Interviewer: What surface of the target does the binder cover?

Designer: Mostly a helix near the N-terminus of Rof, a transcriptional antiterminator from Hydrogenovibrio, along with nearby loops and strands. The binder is an antibody Fv. Its structures, and every verdict on whether a swap strengthens, weakens or preserves binding, come from computation rather than measurement.

Interviewer: The target sequence is: MSISCHLYDQFEIAIMKHQQVKLSFHANKPDFVGHLKDLRTREGKEFVITESGDEICLDDVTDITVV

The starting antibody is: VH: QVQLPESGPRLVKPSETLSLTCSVSGELDSDGSYRWTWIRQHPGKGLEWIGNIRQSGKTHYSPSLKTRLTISIDTSKNQFYLRLNSATAADTAVYYCARIIFIFLEGQYYYSGMDVWGQGTTVTVSS VL: DIVMTQSPLSLPVTPGEPASISCRSSQSLLDSKGNLFLDWYLQKPGQSPQLLIYLASNRASGVPDRFSGSGSGTYFTLKISRVEAEDVGVYYCMQRLHYPFTFGQGTKVEIK

Predicted structure:
Amino acid sequence: MSISCHLYDQFEIAIMKHQQVKLSFHANKPDFVGHLKDLRTREGKEFVITESGDEICLDDVTDITVV
Amino acid sequence: QVQLPESGPRLVKPSETLSLTCSVSGELDSDGSYRWTWIRQHPGKGLEWIGNIRQSGKTHYSPSLKTRLTISIDTSKNQFYLRLNSATAADTAVYYCARIIFIFLEGQYYYSGMDVWGQGTTVTVSS
Amino acid sequence: DIVMTQSPLSLPVTPGEPASISCRSSQSLLDSKGNLFLDWYLQKPGQSPQLLIYLASNRASGVPDRFSGSGSGTYFTLKISRVEAEDVGVYYCMQRLHYPFTFGQGTKVEIK
Repeated sequence: MSISCHLYDQFEIAIMKHQQVKLSFHANKPDFVGHLKDLRTREGKEFVITESGDEICLDDVTDITVV
Repeated sequence: QVQLPESGPRLVKPSETLSLTCSVSGELDSDGSYRWTWIRQHPGKGLEWIGNIRQSGKTHYSPSLKTRLTISIDTSKNQFYLRLNSATAADTAVYYCARIIFIFLEGQYYYSGMDVWGQGTTVTVSS
Repeated sequence: DIVMTQSPLSLPVTPGEPASISCRSSQSLLDSKGNLFLDWYLQKPGQSPQLLIYLASNRASGVPDRFSGSGSGTYFTLKISRVEAEDVGVYYCMQRLHYPFTFGQGTKVEIK
């Protein structure tokens, strides 16, 4: 399941501009707040890498907001 | 200002590879935020998005062309390229390159539409 | 793929009169933040396309204020308050919310 190109673009911009973001998820998981450092493709899926090194699958993200 | 001349052979034989170059001049992408885009226009018809590429080399391709399509970039020459394998008459079109940039709108960054276009180059696929 | 449908496909106009072009998308172009990912382009005769309107309603740099865009969800309108002779050409809407980016079929505006 791929995300919209606009949502993907927001991740790219947040990384390039080193913005603090809030990520919201499906199924009422707690929000993530922090910085992102990279995007990676693995097995046809897109992942964002947080500054702490955690991987988050973009399919799980419903929203990204600069905070 | 930014100019994006397209170049390459104007006649391509069926089954051969269509190869085009977009040369970027003027304003340079110092922070890597630009996207470079290929679009084509079939005779007497509308516009079709082919794909885009970033300074990093990351690409997104039109699914209908993906199996035959390569878009690449040479940042040292400020050029990006279109390669379309196994050409057919259906690939006859005017090919454009275009730029997408960041815009700042209401406190957020967005990618723009295609704000600068090349002049276009006509490619005919015929025996 | 998101299908973009323009109406009318041909629009003869009289200079000085208003003109309106519509564009309908097969899916909503609204993102979670309320932005509409619909752009308008004009291709004047013998020229490359040029950006007129981005994100449904924002005029690109250098575009005269007689051009305005509006829309909601799946229905979008480009208006020219008073058509001028240099406004002839083919107008395209394009969505960029989802890959692949897709264009409408075009609306040819010409002086009658």

Numbering runs sequentially along each chain. What comes of the first round, heavy-chain Tyr109Ile with light-chain Phe37Leu?

Designer: Predicted affinity falls, so the start remains the running best. Both swaps replace aromatic rings with aliphatic groups, in CDR-H3 and CDR-L1. Neither design docks reliably, so contacts cannot explain the difference.

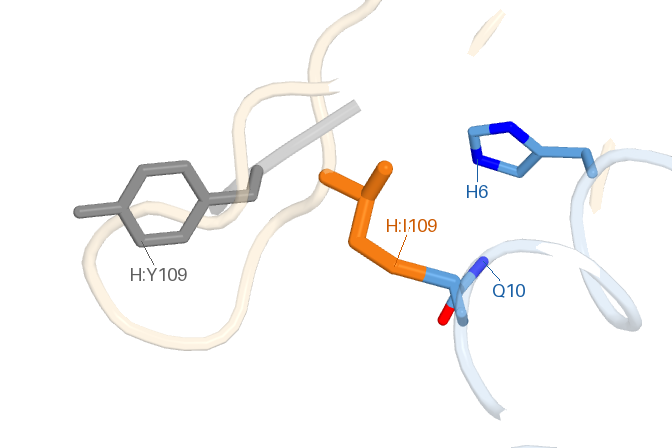
Heavy-chain Tyr109Ile near target His6 and Gln10, with the old binder laid onto the new pose, the old side chain gray, the new one orange and target residues blue. Dashes in these pictures mark polar contacts in a single prediction; the discussion ignores those that don't recur across predictions.

Interviewer: What about heavy-chain Lys58Arg with light-chain Tyr99Trp?

Designer: Predicted affinity rises, making this the running best. A credible pose now appears: Arg58 in CDR-H2 forms salt bridges with target Glu12 and Asp38 and rests against Leu39, while Trp99 in CDR-L3 covers target Cys5 and Tyr8. Arginine's broad charged group may suit the neighbouring acids, and tryptophan offers more packing surface, but their contributions cannot be separated.

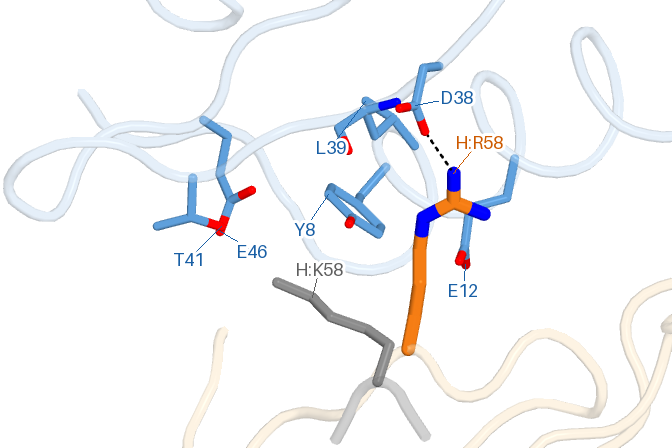
Heavy-chain Lys58Arg with target Tyr8, Glu12, Asp38 and Leu39.

Interviewer: On that background, what does heavy-chain Gly32Ala do?

Designer: Predicted binding is essentially unchanged, and the swap is not kept. This CDR-H1 glycine only grazes target Met16, and alanine finds no lasting contact. New CDR-H2 contacts with target Tyr8, Glu12 and Glu46 bring no evident benefit.

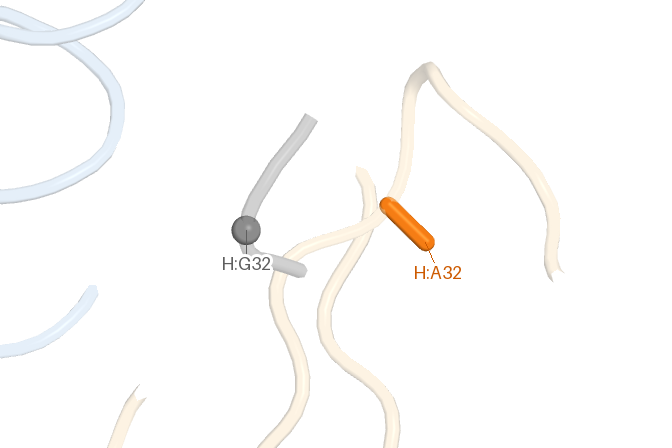
Heavy-chain Gly32Ala, with the old binder laid onto the new pose and no target residue close enough to draw.

Interviewer: And heavy-chain Tyr109Glu?

Designer: Predicted affinity holds about level, so the running best stays. Tyrosine lies against target Gln10, which glutamate hardly reaches. Heavy-chain Phe102 and Phe104 gain contacts while light-chain Asp31 loses its hydrogen bond to target His6, so gains may offset losses.

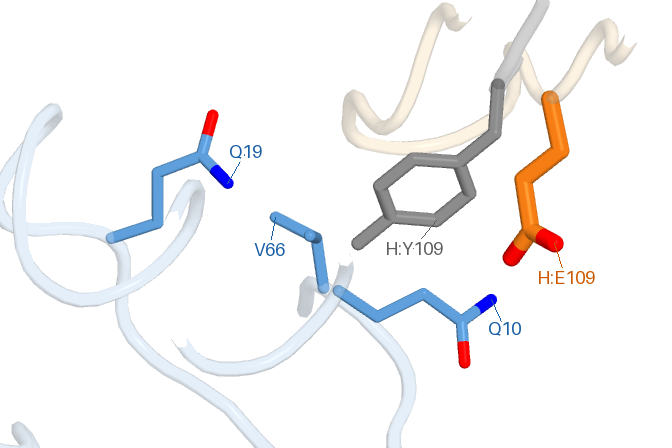
Heavy-chain Tyr109Glu with target Gln10, Gln19 and Val66.

Interviewer: How do heavy-chain Gly32Leu and Arg58Tyr fare together?

Designer: Predicted binding is sharply reduced, and both are dropped. The antibody no longer has a dependable pose. Tyrosine cannot reproduce arginine's salt bridges to target Glu12 and Asp38, a plausible cause, though leucine's bulk in place of glycine may also matter.

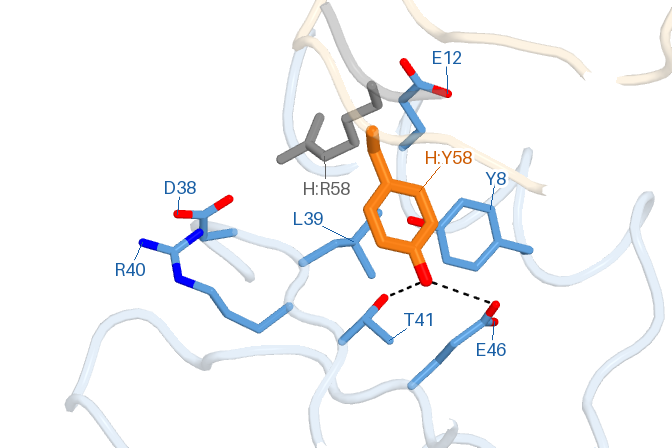
Heavy-chain Arg58Tyr with target Glu12, Asp38 and Leu39.

Interviewer: What happens with heavy-chain Arg35Lys?

Designer: There is little change in predicted affinity, and arginine stays. Either residue at this CDR-H1 position forms a salt bridge with target Asp9, suggesting that either shape of positive side chain serves.

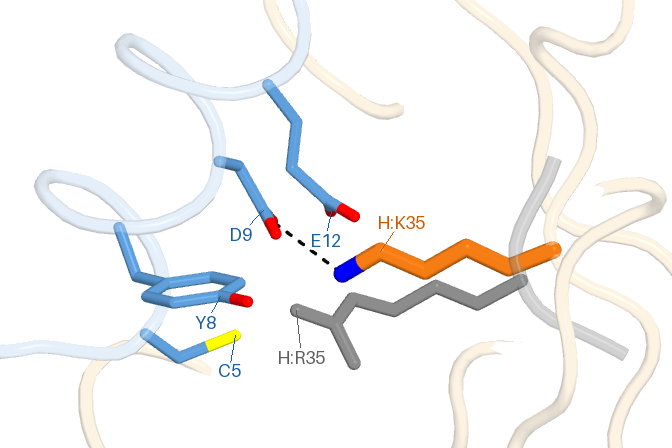
Heavy-chain Arg35Lys with target Cys5, Tyr8, Asp9 and Glu12.

Interviewer: The next round pairs heavy-chain Arg54Tyr with light-chain His98Leu. What follows?

Designer: The pair is predicted to boost binding greatly and joins the running best. Arg54 in CDR-H2 forms salt bridges with target Asp9 and Glu12. Tyrosine gives those up, lying across target Tyr8, Asp9 and Glu12 and hydrogen bonding to Asp9. In CDR-L3, histidine's packing against target Ser4 gives way to leucine's glancing contact with Ile3 through Cys5.

Elsewhere, heavy-chain Ser33 meets target Ile13 and heavy-chain Ser56 hydrogen bonds to target Glu12, while light-chain Lys33 loses its bond to the target's Ile64 backbone. The ring's fit against the helix may explain the gain, but neither swap is isolated.

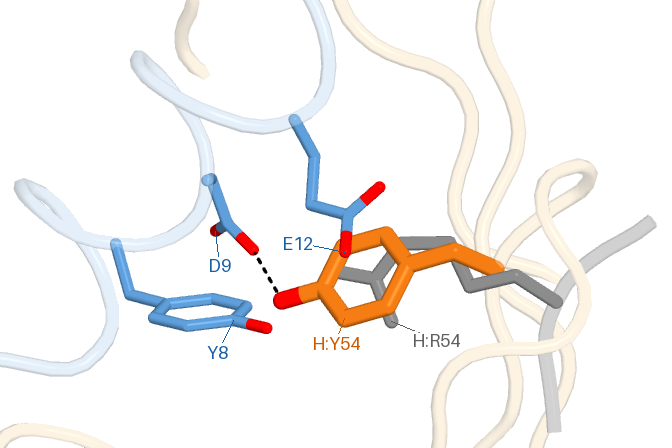
Heavy-chain Arg54Tyr with target Tyr8, Asp9 and Glu12.

Interviewer: What about heavy-chain Tyr54Met and light-chain Leu98Thr at those same positions?

Designer: Predicted affinity falls, so tyrosine and leucine remain. Methionine touches target Glu12 and Met16, losing the Tyr8 and Asp9 contacts, hydrogen bond included. Heavy-chain Ser56 also reaches Met16. Threonine, like leucine, only skims the target, which points tentatively to position 54.

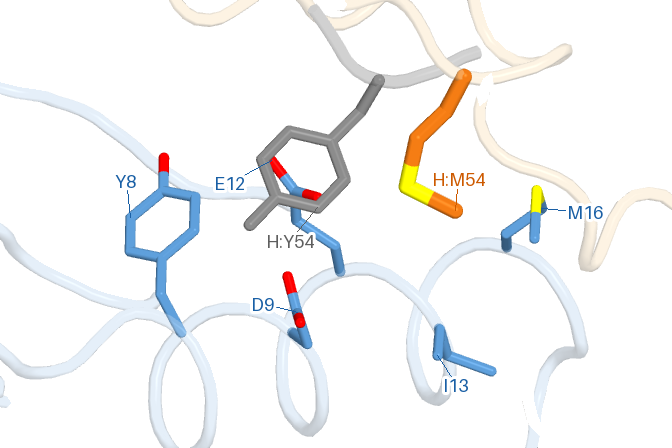
Heavy-chain Tyr54Met with target Tyr8, Asp9, Glu12 and Met16.

Interviewer: What does heavy-chain Gln108Arg do?

Designer: Predicted binding is improved, giving a new running best. This CDR-H3 glutamine hydrogen bonds to target His6, Asp63 and the Ile64 backbone, and touches Gln10. Arginine instead forms a salt bridge with Asp63 and lies along Thr65. Pairing charges on this target strand seems worth more than the neutral bonds surrendered.

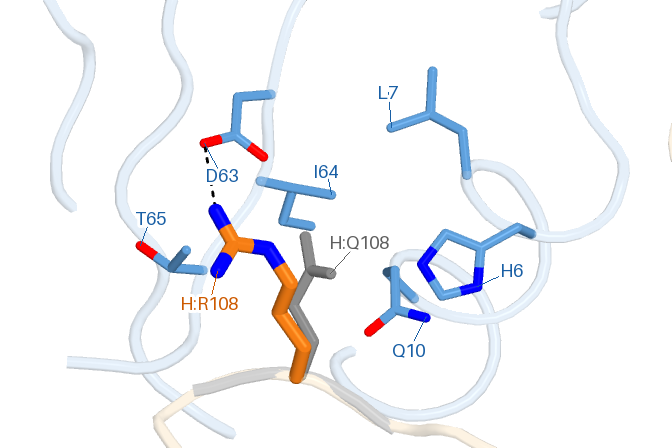
Heavy-chain Gln108Arg with target His6, Gln10, Asp63, Ile64 and Thr65.

Interviewer: And heavy-chain Tyr54Trp?

Designer: That is predicted to diminish binding, so tyrosine stays. Tryptophan spreads over target Asp9, Glu12, Ile13 and Met16, but loses the Tyr8 contact and the Asp9 hydrogen bond. Heavy-chain Ser56 replaces Gln55 against target Met16, and light-chain Leu98 reaches target Ser2. As with methionine, contact farther along the helix apparently cannot replace tyrosine's fit.

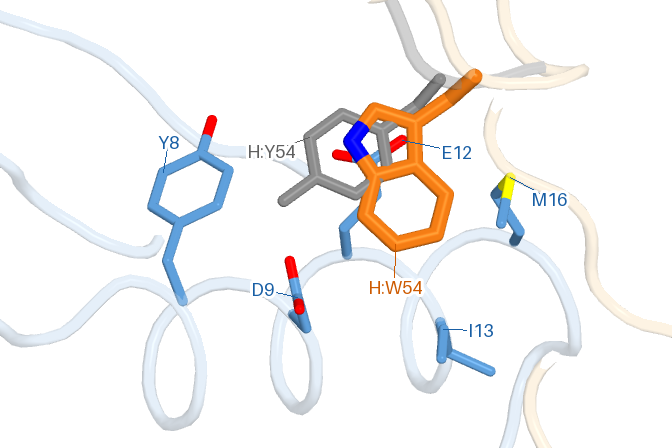
Heavy-chain Tyr54Trp with target Tyr8, Asp9, Glu12, Ile13 and Met16.

Interviewer: How about heavy-chain Ser33Gly with heavy-chain Tyr109Trp?

Designer: Predicted binding is reduced, and neither is kept. Glycine loses most of serine's contact with target Ile13. Tyr109 touches that isoleucine too, hydrogen bonds to target Gln19, and bonds through its backbone to target Gln10. Tryptophan still engages Gln10 and Ile13 but loses Gln19, and heavy-chain Tyr110 leaves target His6. Either swap could be responsible.

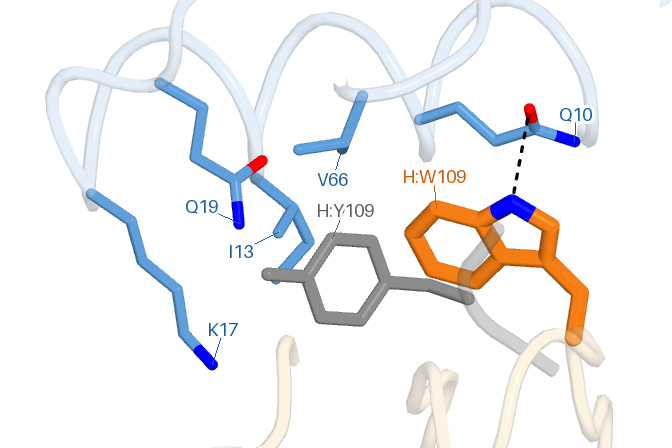
Heavy-chain Tyr109Trp with target Gln10, Ile13 and Gln19.

Interviewer: What if heavy-chain Tyr109Trp comes with heavy-chain Phe104Leu instead?

Designer: Predicted affinity is about the same, leaving the running best in place. Leucine preserves phenylalanine's contact with target Val66. Tryptophan here retains tyrosine's interactions and adds packing against target Lys17 and Gln19. It can evidently be tolerated, which casts suspicion on Ser33Gly in the previous round without proving it responsible.

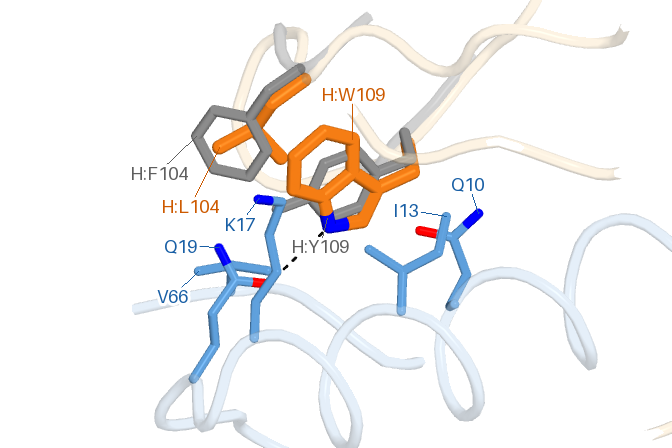
Heavy-chain Tyr109Trp and Phe104Leu with target Gln10, Ile13, Lys17, Gln19 and Val66.

Interviewer: What comes of heavy-chain Gly107Pro with light-chain Trp99Asp?

Designer: Predicted affinity falls, and the pair is set aside. Proline keeps the CDR-H3 backbone hydrogen bond to target Val66 and adds contact with Thr65. Aspartate touches target Met1 and Cys5 but loses tryptophan's contact with Tyr8. Replacing a broad ring with a small charged group may be the cost, although proline could also strain its loop.

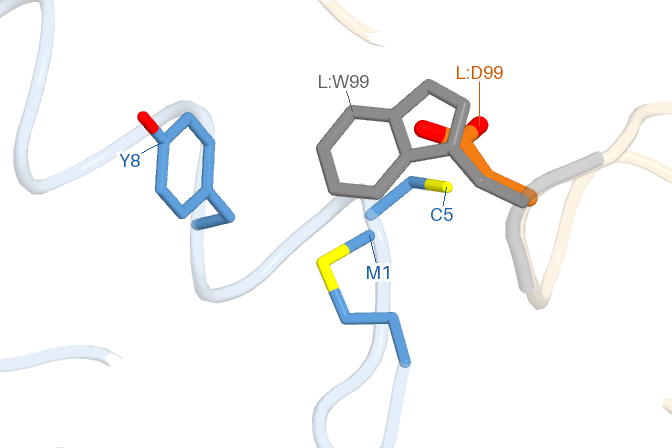
Light-chain Trp99Asp with target Met1, Cys5 and Tyr8.

Interviewer: And heavy-chain Phe102Pro with light-chain Phe37Tyr?

Designer: Predicted affinity falls steeply, so neither carries forward. Phe102 rests on target Asp9 and Ile13, whereas proline meets Lys17. Either light-chain ring contacts target His6. Heavy-chain Ser33 and Gln55 lose their helix contacts, heavy-chain Tyr111 moves onto Asp9 and Ile13, and heavy-chain Asp31 trades its backbone bond to Lys17 for a salt bridge. This rearrangement suggests that proline reshapes CDR-H3, though its effect is not isolated.

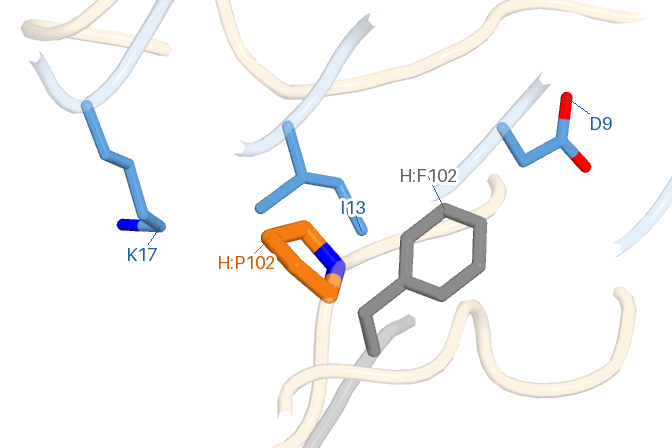
Heavy-chain Phe102Pro with target Asp9, Ile13 and Lys17.

Interviewer: What does light-chain Arg96Asp do?

Designer: It is predicted to diminish binding, so arginine stays. Both residues merely brush target Cys5 from CDR-L3, so direct contacts explain little. Heavy-chain Tyr110 loses contact with target His6, hinting at an indirect effect of reversing the charge.

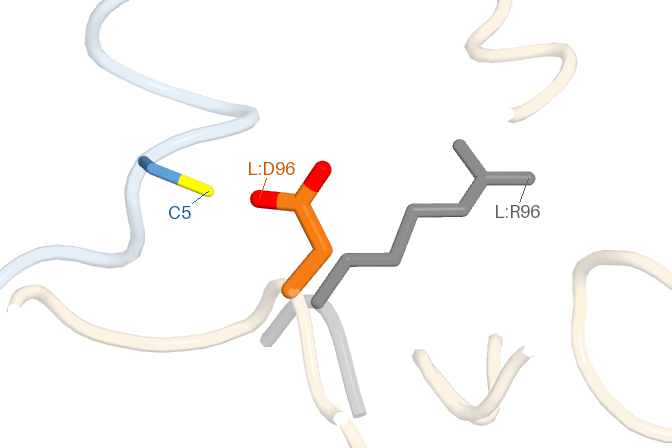
Light-chain Arg96Asp with target Cys5.

Interviewer: Which design is best overall?

Designer: The one carrying heavy-chain Arg54Tyr, Lys58Arg and Gln108Arg with light-chain His98Leu and Tyr99Trp. Its predicted binding is far better than the start's, and its interface is modelled with confidence.

Its sequence is: VH: QVQLPESGPRLVKPSETLSLTCSVSGELDSDGSYRWTWIRQHPGKGLEWIGNIYQSGRTHYSPSLKTRLTISIDTSKNQFYLRLNSATAADTAVYYCARIIFIFLEGRYYYSGMDVWGQGTTVTVSS VL: DIVMTQSPLSLPVTPGEPASISCRSSQSLLDSKGNLFLDWYLQKPGQSPQLLIYLASNRASGVPDRFSGSGSGTYFTLKISRVEAEDVGVYYCMQRLLWPFTFGQGTKVEIK

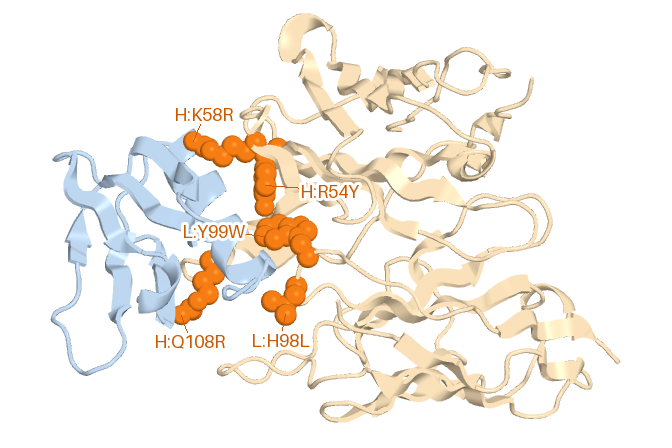
The whole final complex, with the target pale blue, the binder pale orange and side chains that differ from the start as orange spheres.

Interviewer: So what does this target want from a binder?

Designer: The predictions favor positive side chains facing its acids: on the heavy chain, arginine at 58 for target Glu12 and Asp38, arginine at 108 for target Asp63, and arginine or lysine at 35 for target Asp9. Yet at heavy-chain 54, also beside acids, they favor tyrosine, which combines packing against target Tyr8 with a hydrogen bond to Asp9.

They also favor designs with aromatic cover for the helix, from light-chain Trp99 over target Cys5 and Tyr8 and heavy-chain Phe102 over target Asp9 and Ile13. Heavy-chain 104 and 109 appear more permissive.

They argue against tryptophan at heavy-chain 54 and aspartate at light-chain 96. With less certainty, because the swaps come in pairs, they also disfavor aspartate at light-chain 99 and, on the heavy chain, glycine at 33, methionine at 54, tyrosine at 58 and proline at 102.